Side-chain changes in a nanobody against a DUF1659 protein

An exposed protein strand poses a mixed chemical problem. Its backbone offers hydrogen bonds to a partner that can lie alongside it, while its side chains present oily and charged groups close together. The site considered here, on a DUF1659 domain-containing protein from Bacillota, is made mostly of strands and nearby loops, and the binder is a 123-residue nanobody. All structures here are computed, as are all effects on binding, and none has been checked by experiment.

The target sequence is: MAGWGGDFMAVDAIPVTSVLVARFAVGLDGEGNPVFRTRRWSNVKPEAADQAVYDAALALAGLQVHPLNAVQRQVTSELVEA

The starting binder is: EVQLLESGGGEVQPGGSLRLSCAASGFTFSLYPMSWYRQAPGKQREWVSIILILGSTFYAESVKGRFTISRDNAKNTLYLQMSSLRAEDTAVYYCARNDQKDEDGYRSRPDYWGQGTLVTVKP

Here is the predicted structure of the unmutated complex.
Amino acid sequence: MAGWGGDFMAVDAIPVTSVLVARFAVGLDGEGNPVFRTRRWSNVKPEAADQAVYDAALALAGLQVHPLNAVQRQVTSELVEA
Amino acid sequence: EVQLLESGGGEVQPGGSLRLSCAASGFTFSLYPMSWYRQAPGKQREWVSIILILGSTFYAESVKGRFTISRDNAKNTLYLQMSSLRAEDTAVYYCARNDQKDEDGYRSRPDYWGQGTLVTVKP
């Protein structure tokens, strides 16, 4: 790799935002197709453990009657030279 | 590529039981709702049951209390336990994967189907 400088460039991914995404089944149509509603909480600490985020989603799901269908975590990271 | 392979169909007497299986491959099974449909001769395909990603289940009124849907994510397999079978349960049973999109209000629909397995309940 002639332009690479001969060094391996170290890059760190630093999480800067974390969003909890929870999807609920809010209905079932007459053909058996679930209808989903997505809820987002944007103030999750970027460093929080995945288990803690999942447990928070279960707690939030317990405050309403619709079955929880999916729990996701969206993370945005800055890629920076170490 | 996505594949769904049903098995376990056959002939059974009224009041009998059968367990259908659907082996899934080509996708991350645990990330999709999964459903069963059936089609009797001369009729439209009808929904039977669905199991959501986190295990919640729903049933058509005609099969409630007689059929149980379940999934084994470690084996990538969907099941339908059928009991108290009746002549009107005679049909080809299809395994289906429901799609999903990260979109509020999205209506999840089957996007892949198995070839079906025949269940015949004798008169």
């Amino acid at each position: 790799m002639a332009g690479w400088g001969g060094d391996f460039m170290a890059v760190d991914a630093i999480p800067v935002t974390s969003v909890l995404v929870a999807r609920f089944a809010v209905g079932l149509d007459g053909e058996g197709n679930p209808v989903f509603r997505t809820r987002r909480w944007s103030n999750v600490k970027p460093e929080a453990a995945d288990q803690a985020v999942y447990d928070a989603a279960l707690a939030l799901a317990g405050l309403q009657v619709h079955p929880l269908n999916a729990v996701q975590r969206q993370v945005t990271s800055e890629l920076v030279e170490a | 590529e996505v594949q769904l392979l049903e098995s376990g169909g056959g002939e059974v007497q009224p009041g009998g039981s059968l367990r259908l299986s659907c082996a899934a491959s080509g996708f991350t099974f645990s990330l999709y709702p999964m459903s069963w449909y059936r089609q009797a001769p001369g009729k439209q395909r009808e929904w039977v049951s669905i199991i959501l990603i986190l295990g919640s289940t729903f049933y058509a009124e005609s099969v409630k209390g007689r059929f149980t849907i379940s999934r084994d994510n470690a084996k990538n397999t969907l099941y339908l336990q059928m009991s108290s079978l009746r002549a009107e349960d005679t049909a080809v049973y299809y395994c289906a994967r429901n799609d999903q999109k990260d979109e509020d209000g999205y209506r999840s629909r089957p996007d892949y189907w198995g070839q079906g397995t025949l269940v015949t309940v004798k008169p």

Numbering runs sequentially along each chain, without an antibody scheme. In the starting model, the binder's third binding loop, CDR3, runs along target residues P34 to T38. CDR2 meets target P34, L68 and N69, and the framework lies against the target turn around E31. Each mutant is made from the best design so far, called the parent, and is compared with it.

The first change is S108L in CDR3. The serine rests against target P34 and F36, and its backbone hydrogen-bonds to that of P34. S108L probably leaves the binder holding the target far less tightly, as modelled. No reliable bound arrangement emerges, which suggests that leucine is too large for a place where the backbones come so close.

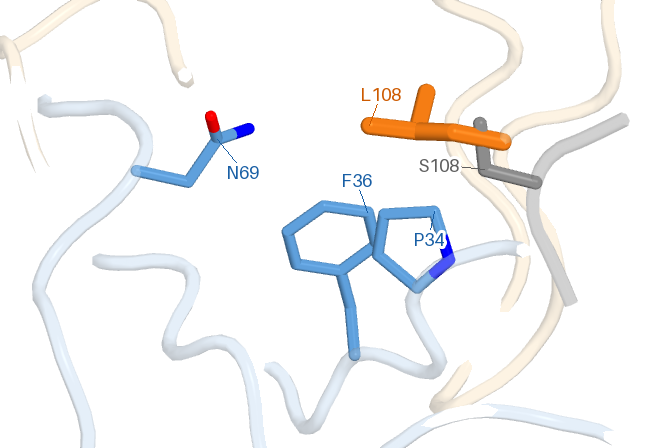
Binder change S108L, with the old side chain in gray, the new one in orange, and target P34, F36 and N69 in blue. Throughout, dashed lines are the polar contacts of just the one model drawn; only those that persist from model to model count as bonds in the text.

K101S shortens a CDR3 lysine that only grazes target R23. The binder bearing it is predicted to perform like the parent, which is kept. The serine's backbone hydrogen-bonds to R23, and binder D102 gains a backbone hydrogen bond to target T38. Such bonds may add little because they replace bonds to water.

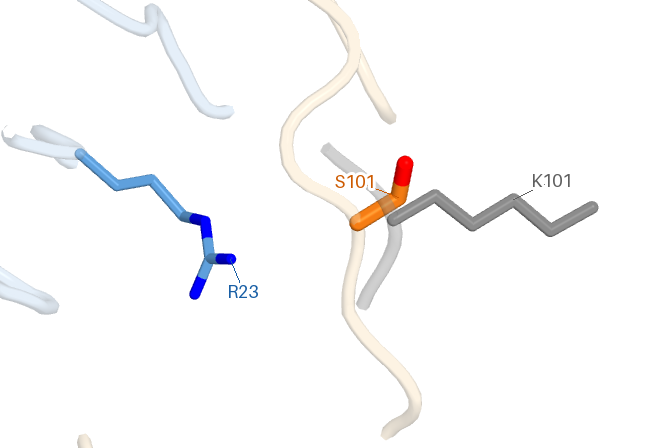
Binder change K101S beside target R23.

The next mutant combines P33Y in CDR1 with I53E and L54V in CDR2. The proline lies at the fringe of target F36 and N69, the isoleucine meets N69 through packing and a backbone hydrogen bond, and the leucine covers target L68 and N69. According to the prediction, this mutant binds far worse than the parent. It cannot be placed with confidence. Added bulk, a new charge or lost packing could each be responsible.

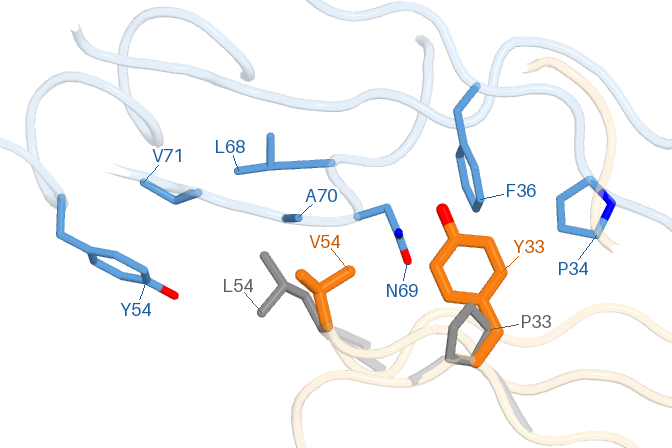
Binder changes L54V and P33Y, laid onto the parent's pose near target F36, L68 and N69.

R107H replaces a CDR3 arginine that forms a salt bridge with target D29 and lies against target N33 and V35. The computed verdict is roughly neutral for binding, so arginine stays. Histidine hydrogen-bonds to D29 and touches both D29 and V35, while binder W47 loses contact with target E31. A polar link to the aspartate may be enough to stand in for the salt bridge.

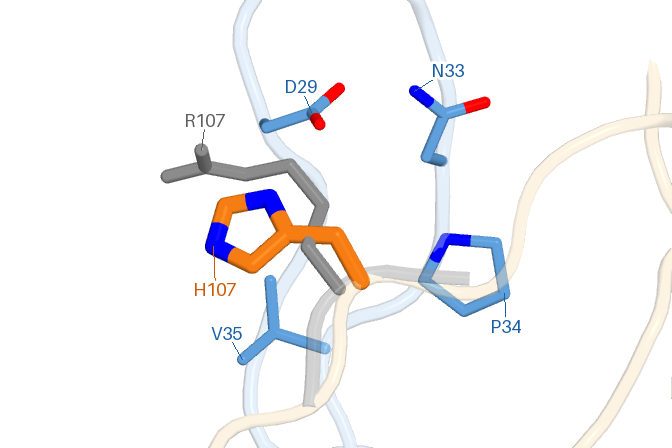
Binder change R107H with target D29, N33 and V35.

L54I, K101G and S108Y come together, altering the leucine on target L68 and N69, the lysine near target R23, and the serine on target P34 and F36. In the model, the combination appears to impair binding severely. No convincing complex forms. Crowding at binder position 108 would agree with S108L, but this mutant cannot separate the changes.

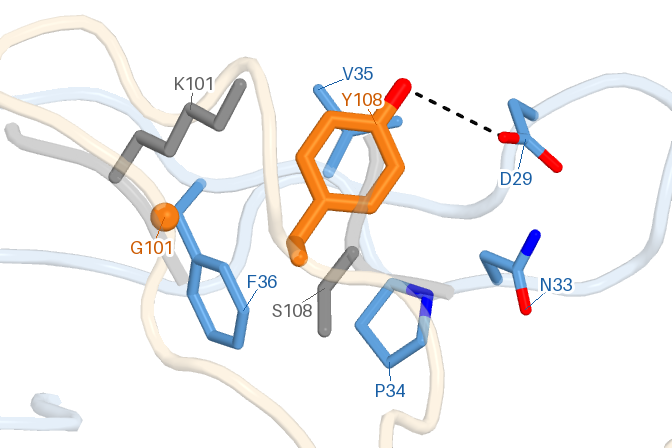
Binder changes S108Y and K101G, with target D29 and N33 through F36.

D104Y puts an aromatic ring in place of a CDR3 aspartate that leans on target R37 and hydrogen-bonds to the backbone of target T38. Carrying it, the binder is expected to attach about as firmly as before, and the parent stands. Tyrosine both packs against R37 and hydrogen-bonds to it, apparently an even trade.

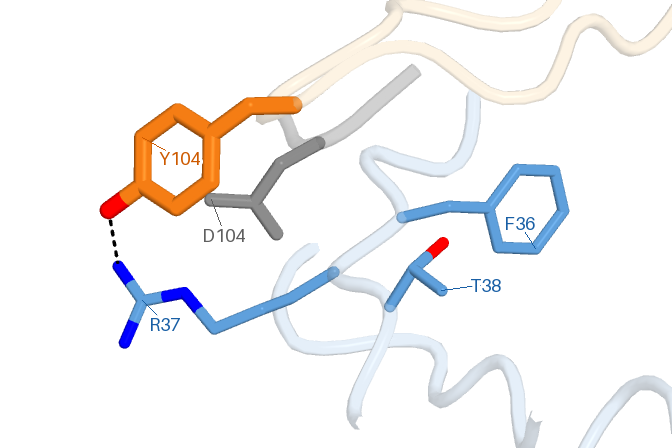
Binder change D104Y beside target F36, R37 and T38.

N98Y, G105E and R107Y all fall in CDR3. The asparagine just reaches target N33 and P34, the glycine pairs its backbone with that of target F36, and the arginine bridges to target D29. The prediction is that these changes probably leave the binder holding on more tightly, and the mutant becomes the parent.

Binder Y98 now lies against target G32 and P34 and hydrogen-bonds to the G32 backbone. Binder E105 trades the glycine's backbone bond for contact with target V35 and a salt bridge to target R37, while binder Y107 keeps only the packing on V35. Elsewhere, binder F58 reaches target P67, and binder D104 leaves R37, pairs with the backbone of target T38 and takes over the salt bridge to target R40 from binder D102. Binder Q100 loses its hydrogen bond to target R23. Better filling and charge pairing plausibly outweigh the losses, though no single change can be credited.

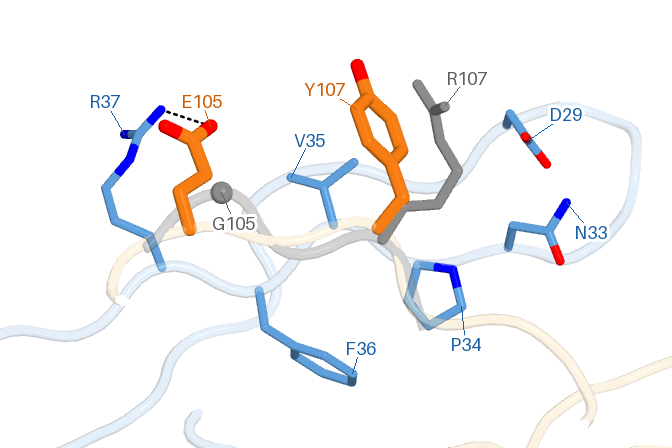
Binder changes R107Y and G105E, with target D29, V35, F36 and R37.

F58V shrinks a CDR2 side chain that spans target L28 and P67. The binder bearing F58V performs like the parent in the calculation, and the change is not kept. Valine still meets L28 but falls short of P67, so that contact seems dispensable.

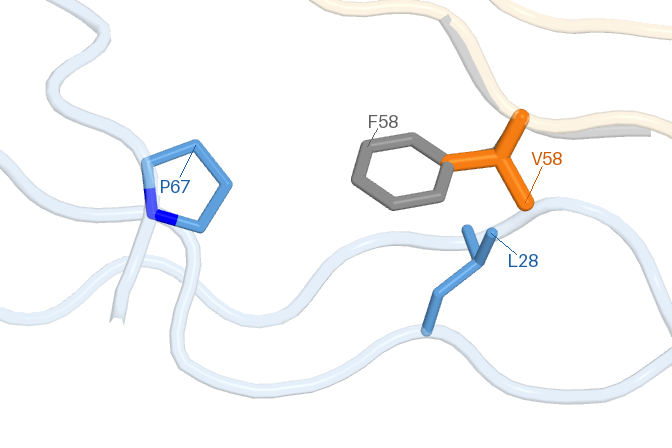
Binder change F58V with target L28 and P67.

Next come F58Y, E105G and R109T together. The phenylalanine sits on target L28 and P67, the glutamate engages target V35 and R37, and the CDR3 arginine brushes target N33. According to the prediction, this mutant binds much worse than the parent. There is no trustworthy pose to inspect. Removing the salt bridge may contribute, but the starting binder docks with glycine at 105, so the cause remains open.

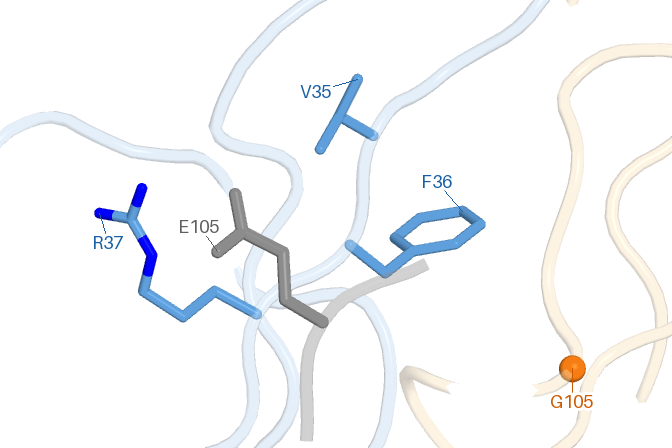
Binder change E105G, laid onto the parent's pose beside target V35, F36 and R37.

S108P returns to the serine that pairs with the backbone of target P34 and touches target F36. The computed verdict is strongly destabilizing for binding, and the model finds no dependable placement. Proline lacks a backbone amide hydrogen and restricts the shape of the chain, either of which could spoil this close pairing.

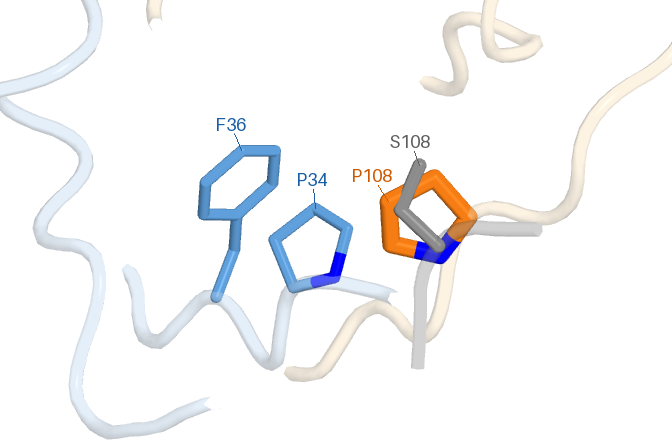
Binder change S108P beside target P34 and F36.

Another mutant joins F58W, D104Q and Y106I. In the parent, the phenylalanine touches target L28 and P67, and the aspartate holds target T38 and R40. The CDR3 tyrosine rests on target R23 and F36 and pairs with the F36 backbone. Together the changes appear to impair predicted binding.

The binder shifts, with tryptophan spreading over target A25 to L28 and P67 while the glutamine and isoleucine hardly reach the strand. Binder Y37 and W47 leave target E31 and gain target N33 and P34 respectively, and binder P33 moves from target F36 to N69. The wider tryptophan contact seemingly cannot make up for a loosened CDR3, although the individual effects are unresolved.

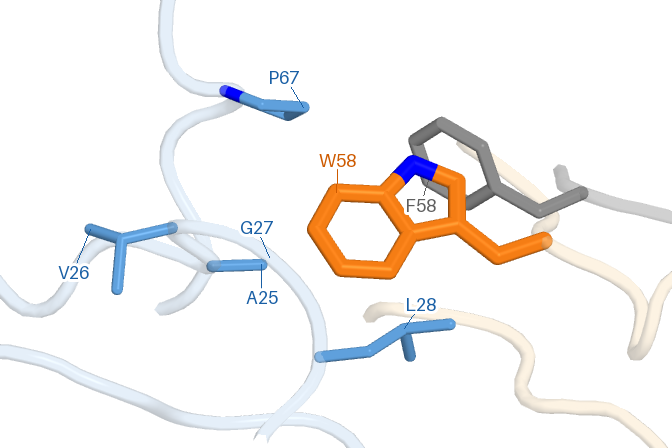
Binder change F58W with target A25 through L28 and P67.

Y107R restores the starting arginine where the parent's tyrosine touches only target V35. Carrying Y107R, the binder is expected to attach more firmly, and this becomes the parent, with Y98 and E105 retained. Arginine lies along target D29, N33 and V35, forms the salt bridge to D29 and hydrogen-bonds to the N33 backbone. Its reach and charge likely explain the gain. The earlier triple mutant therefore seems to owe its advantage to N98Y, G105E or both.

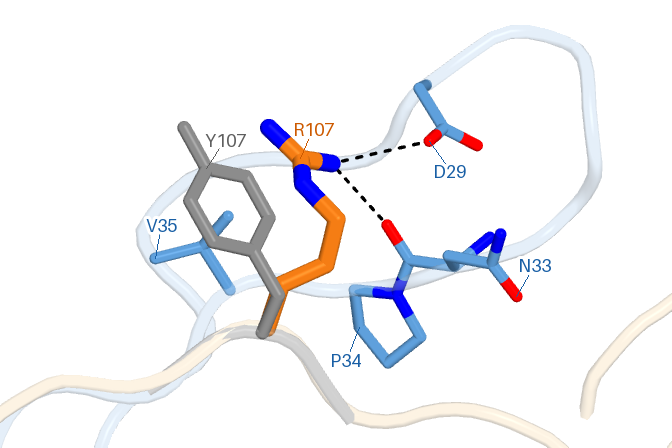
Binder change Y107R with target D29, N33 and V35.

R107F exchanges that arginine, with its links to target D29, N33 and V35, for a nonpolar ring. Judging from the model, it probably leaves the binder less tightly bound. Only the V35 contact survives, and binder D104 loses a backbone hydrogen bond to target T38. Arginine and histidine both engage D29, whereas tyrosine and phenylalanine do not, which points to the aspartate as the partner that matters here.

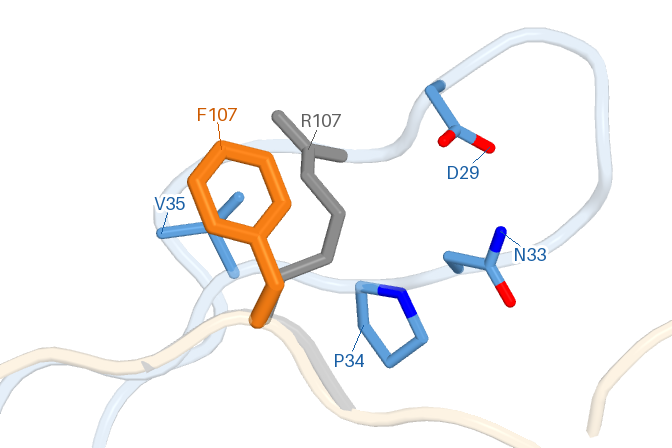
Binder change R107F with target D29, N33 and V35.

Y106M replaces the tyrosine that both packs against target F36 and pairs with its backbone. The binder bearing it is predicted to underperform the parent. Methionine keeps the backbone bond but loses the packing, and neighboring binder R107 lets go of target D29 and the N33 backbone. Binder E103 gains a backbone hydrogen bond to target T38, evidently too little to compensate. The ring may help hold this stretch of loop in position.

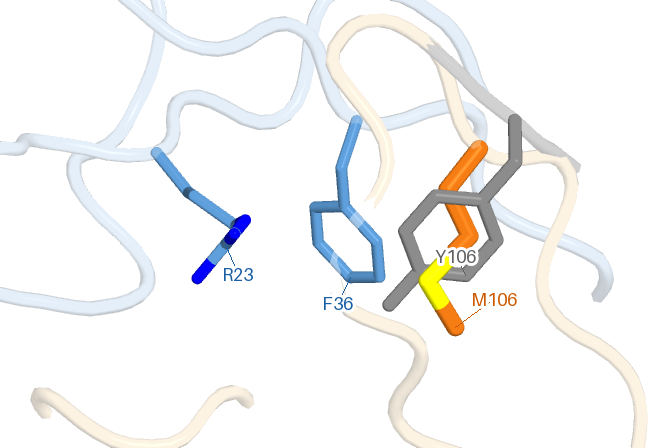
Binder change Y106M with target R23 and F36.

S108Y is now made alone, at the serine nestled against target P34 and F36. According to the prediction, it binds far worse than the parent. As with leucine and proline, no credible complex results. The position seems to need both a small side chain and an ordinary backbone.

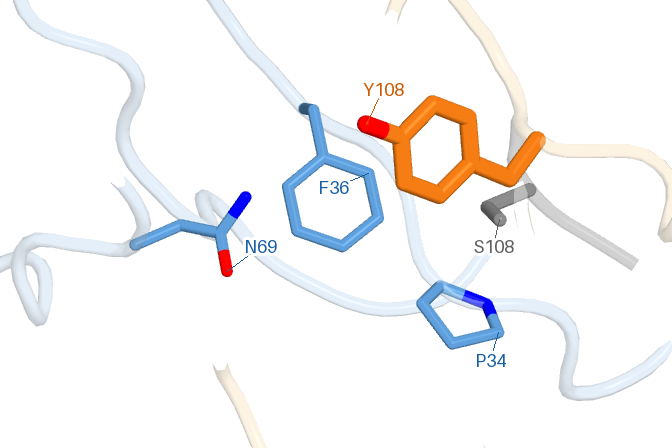
Binder change S108Y with target P34, F36 and N69.

K101Y puts a ring in place of the lysine at the edge of target R23. The computed verdict is about neutral for binding, and lysine is retained. Tyrosine also only skims R23, while binder S56 loses contact with target P67 and binder D104 loses a backbone hydrogen bond to target T38. Taken with K101S, this suggests that the side chain at 101 contributes little.

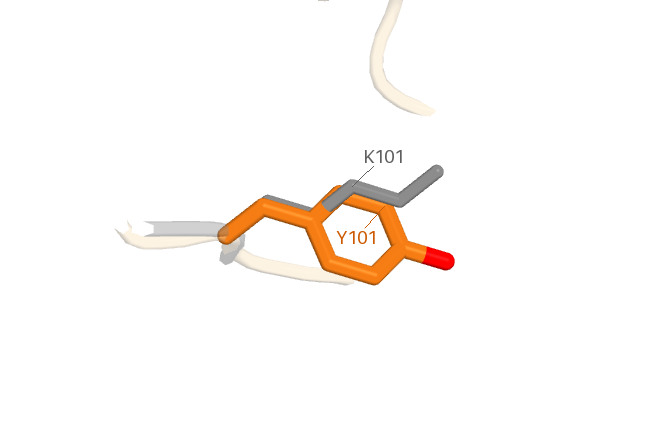
Binder change K101Y, with no target residue near enough to be drawn.

P33V alters the CDR1 proline, which in this parent rests on target F36. The change appears to improve modelled binding, and the mutant becomes the parent. Valine rests on the same ring, and binder L52 loses its contact with it, so the contacts do not explain the gain. A subtly better fit or a freer backbone is possible.

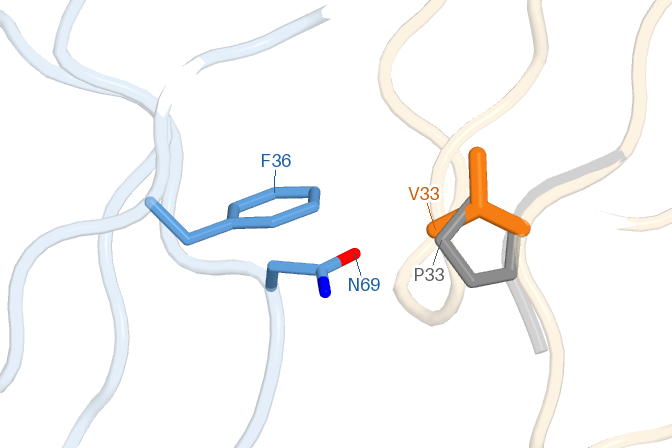
Binder change P33V with target F36 and N69.

I50N places a polar amide where a CDR2 isoleucine covers target P34. Carrying it, the binder is expected to attach less firmly. Asparagine hydrogen-bonds to the backbone of target G32 but gives up P34. Binder R107 loses its packing on target D29 and its bond to the backbone of target N33, and binder R109 also comes away from N33. The nonpolar proline ring likely prefers a hydrocarbon neighbor.

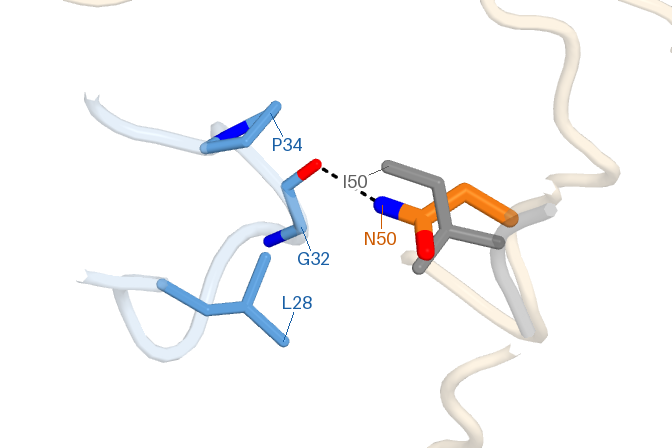
Binder change I50N with target L28, G32 and P34.

V33W enlarges the CDR1 valine that touches target F36. It probably leaves the binder far less tightly bound, by the model's estimate. No bound pose is well supported. A space that accepts proline or valine may be too small for tryptophan, which would also fit the earlier combination containing P33Y.

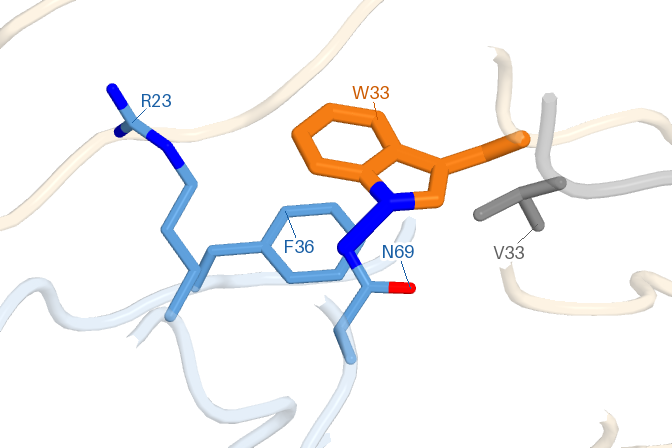
Binder change V33W with target R23, F36 and N69.

The best design overall is the parent produced by P33V, which differs from the start by P33V, N98Y and G105E. It is predicted to bind far better than the starting binder, with moderate confidence in its modelled interface.

Its sequence is: EVQLLESGGGEVQPGGSLRLSCAASGFTFSLYVMSWYRQAPGKQREWVSIILILGSTFYAESVKGRFTISRDNAKNTLYLQMSSLRAEDTAVYYCARYDQKDEDEYRSRPDYWGQGTLVTVKP

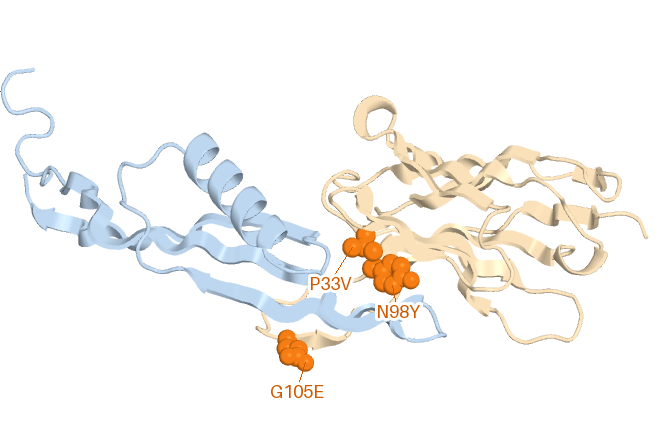
The whole final complex, with the target in pale blue, the binder in pale orange, and side chains that differ from the start as orange spheres.

The predictions favor a binder whose CDR3 lies along the target strand, with binder positions 104, 106 and 108 pairing backbone to backbone with target T38, F36 and P34. Along that stretch they favor a small serine at 108, a tyrosine ring at 106, and a side chain at 107 that can bond to target D29, such as arginine or histidine. Tyrosine at 98, over target G32 and P34, and glutamate at 105, facing target R37, are supported as a pair. Compact nonpolar side chains suit the flanks, with binder V33 on target F36 and binder I50 on target P34.

The best design also keeps binder Y37 and W47 against the target's E31 turn and binder I53 and L54 against target N69, though none of these is tested alone. Binder positions 58, 101 and 104 tolerate the single changes tried. The predictions argue against bulk or proline at 108, a large ring at 33, a polar amide at 50, loss of the ring at 106, and any ring at 107 that fails to engage the target's aspartate.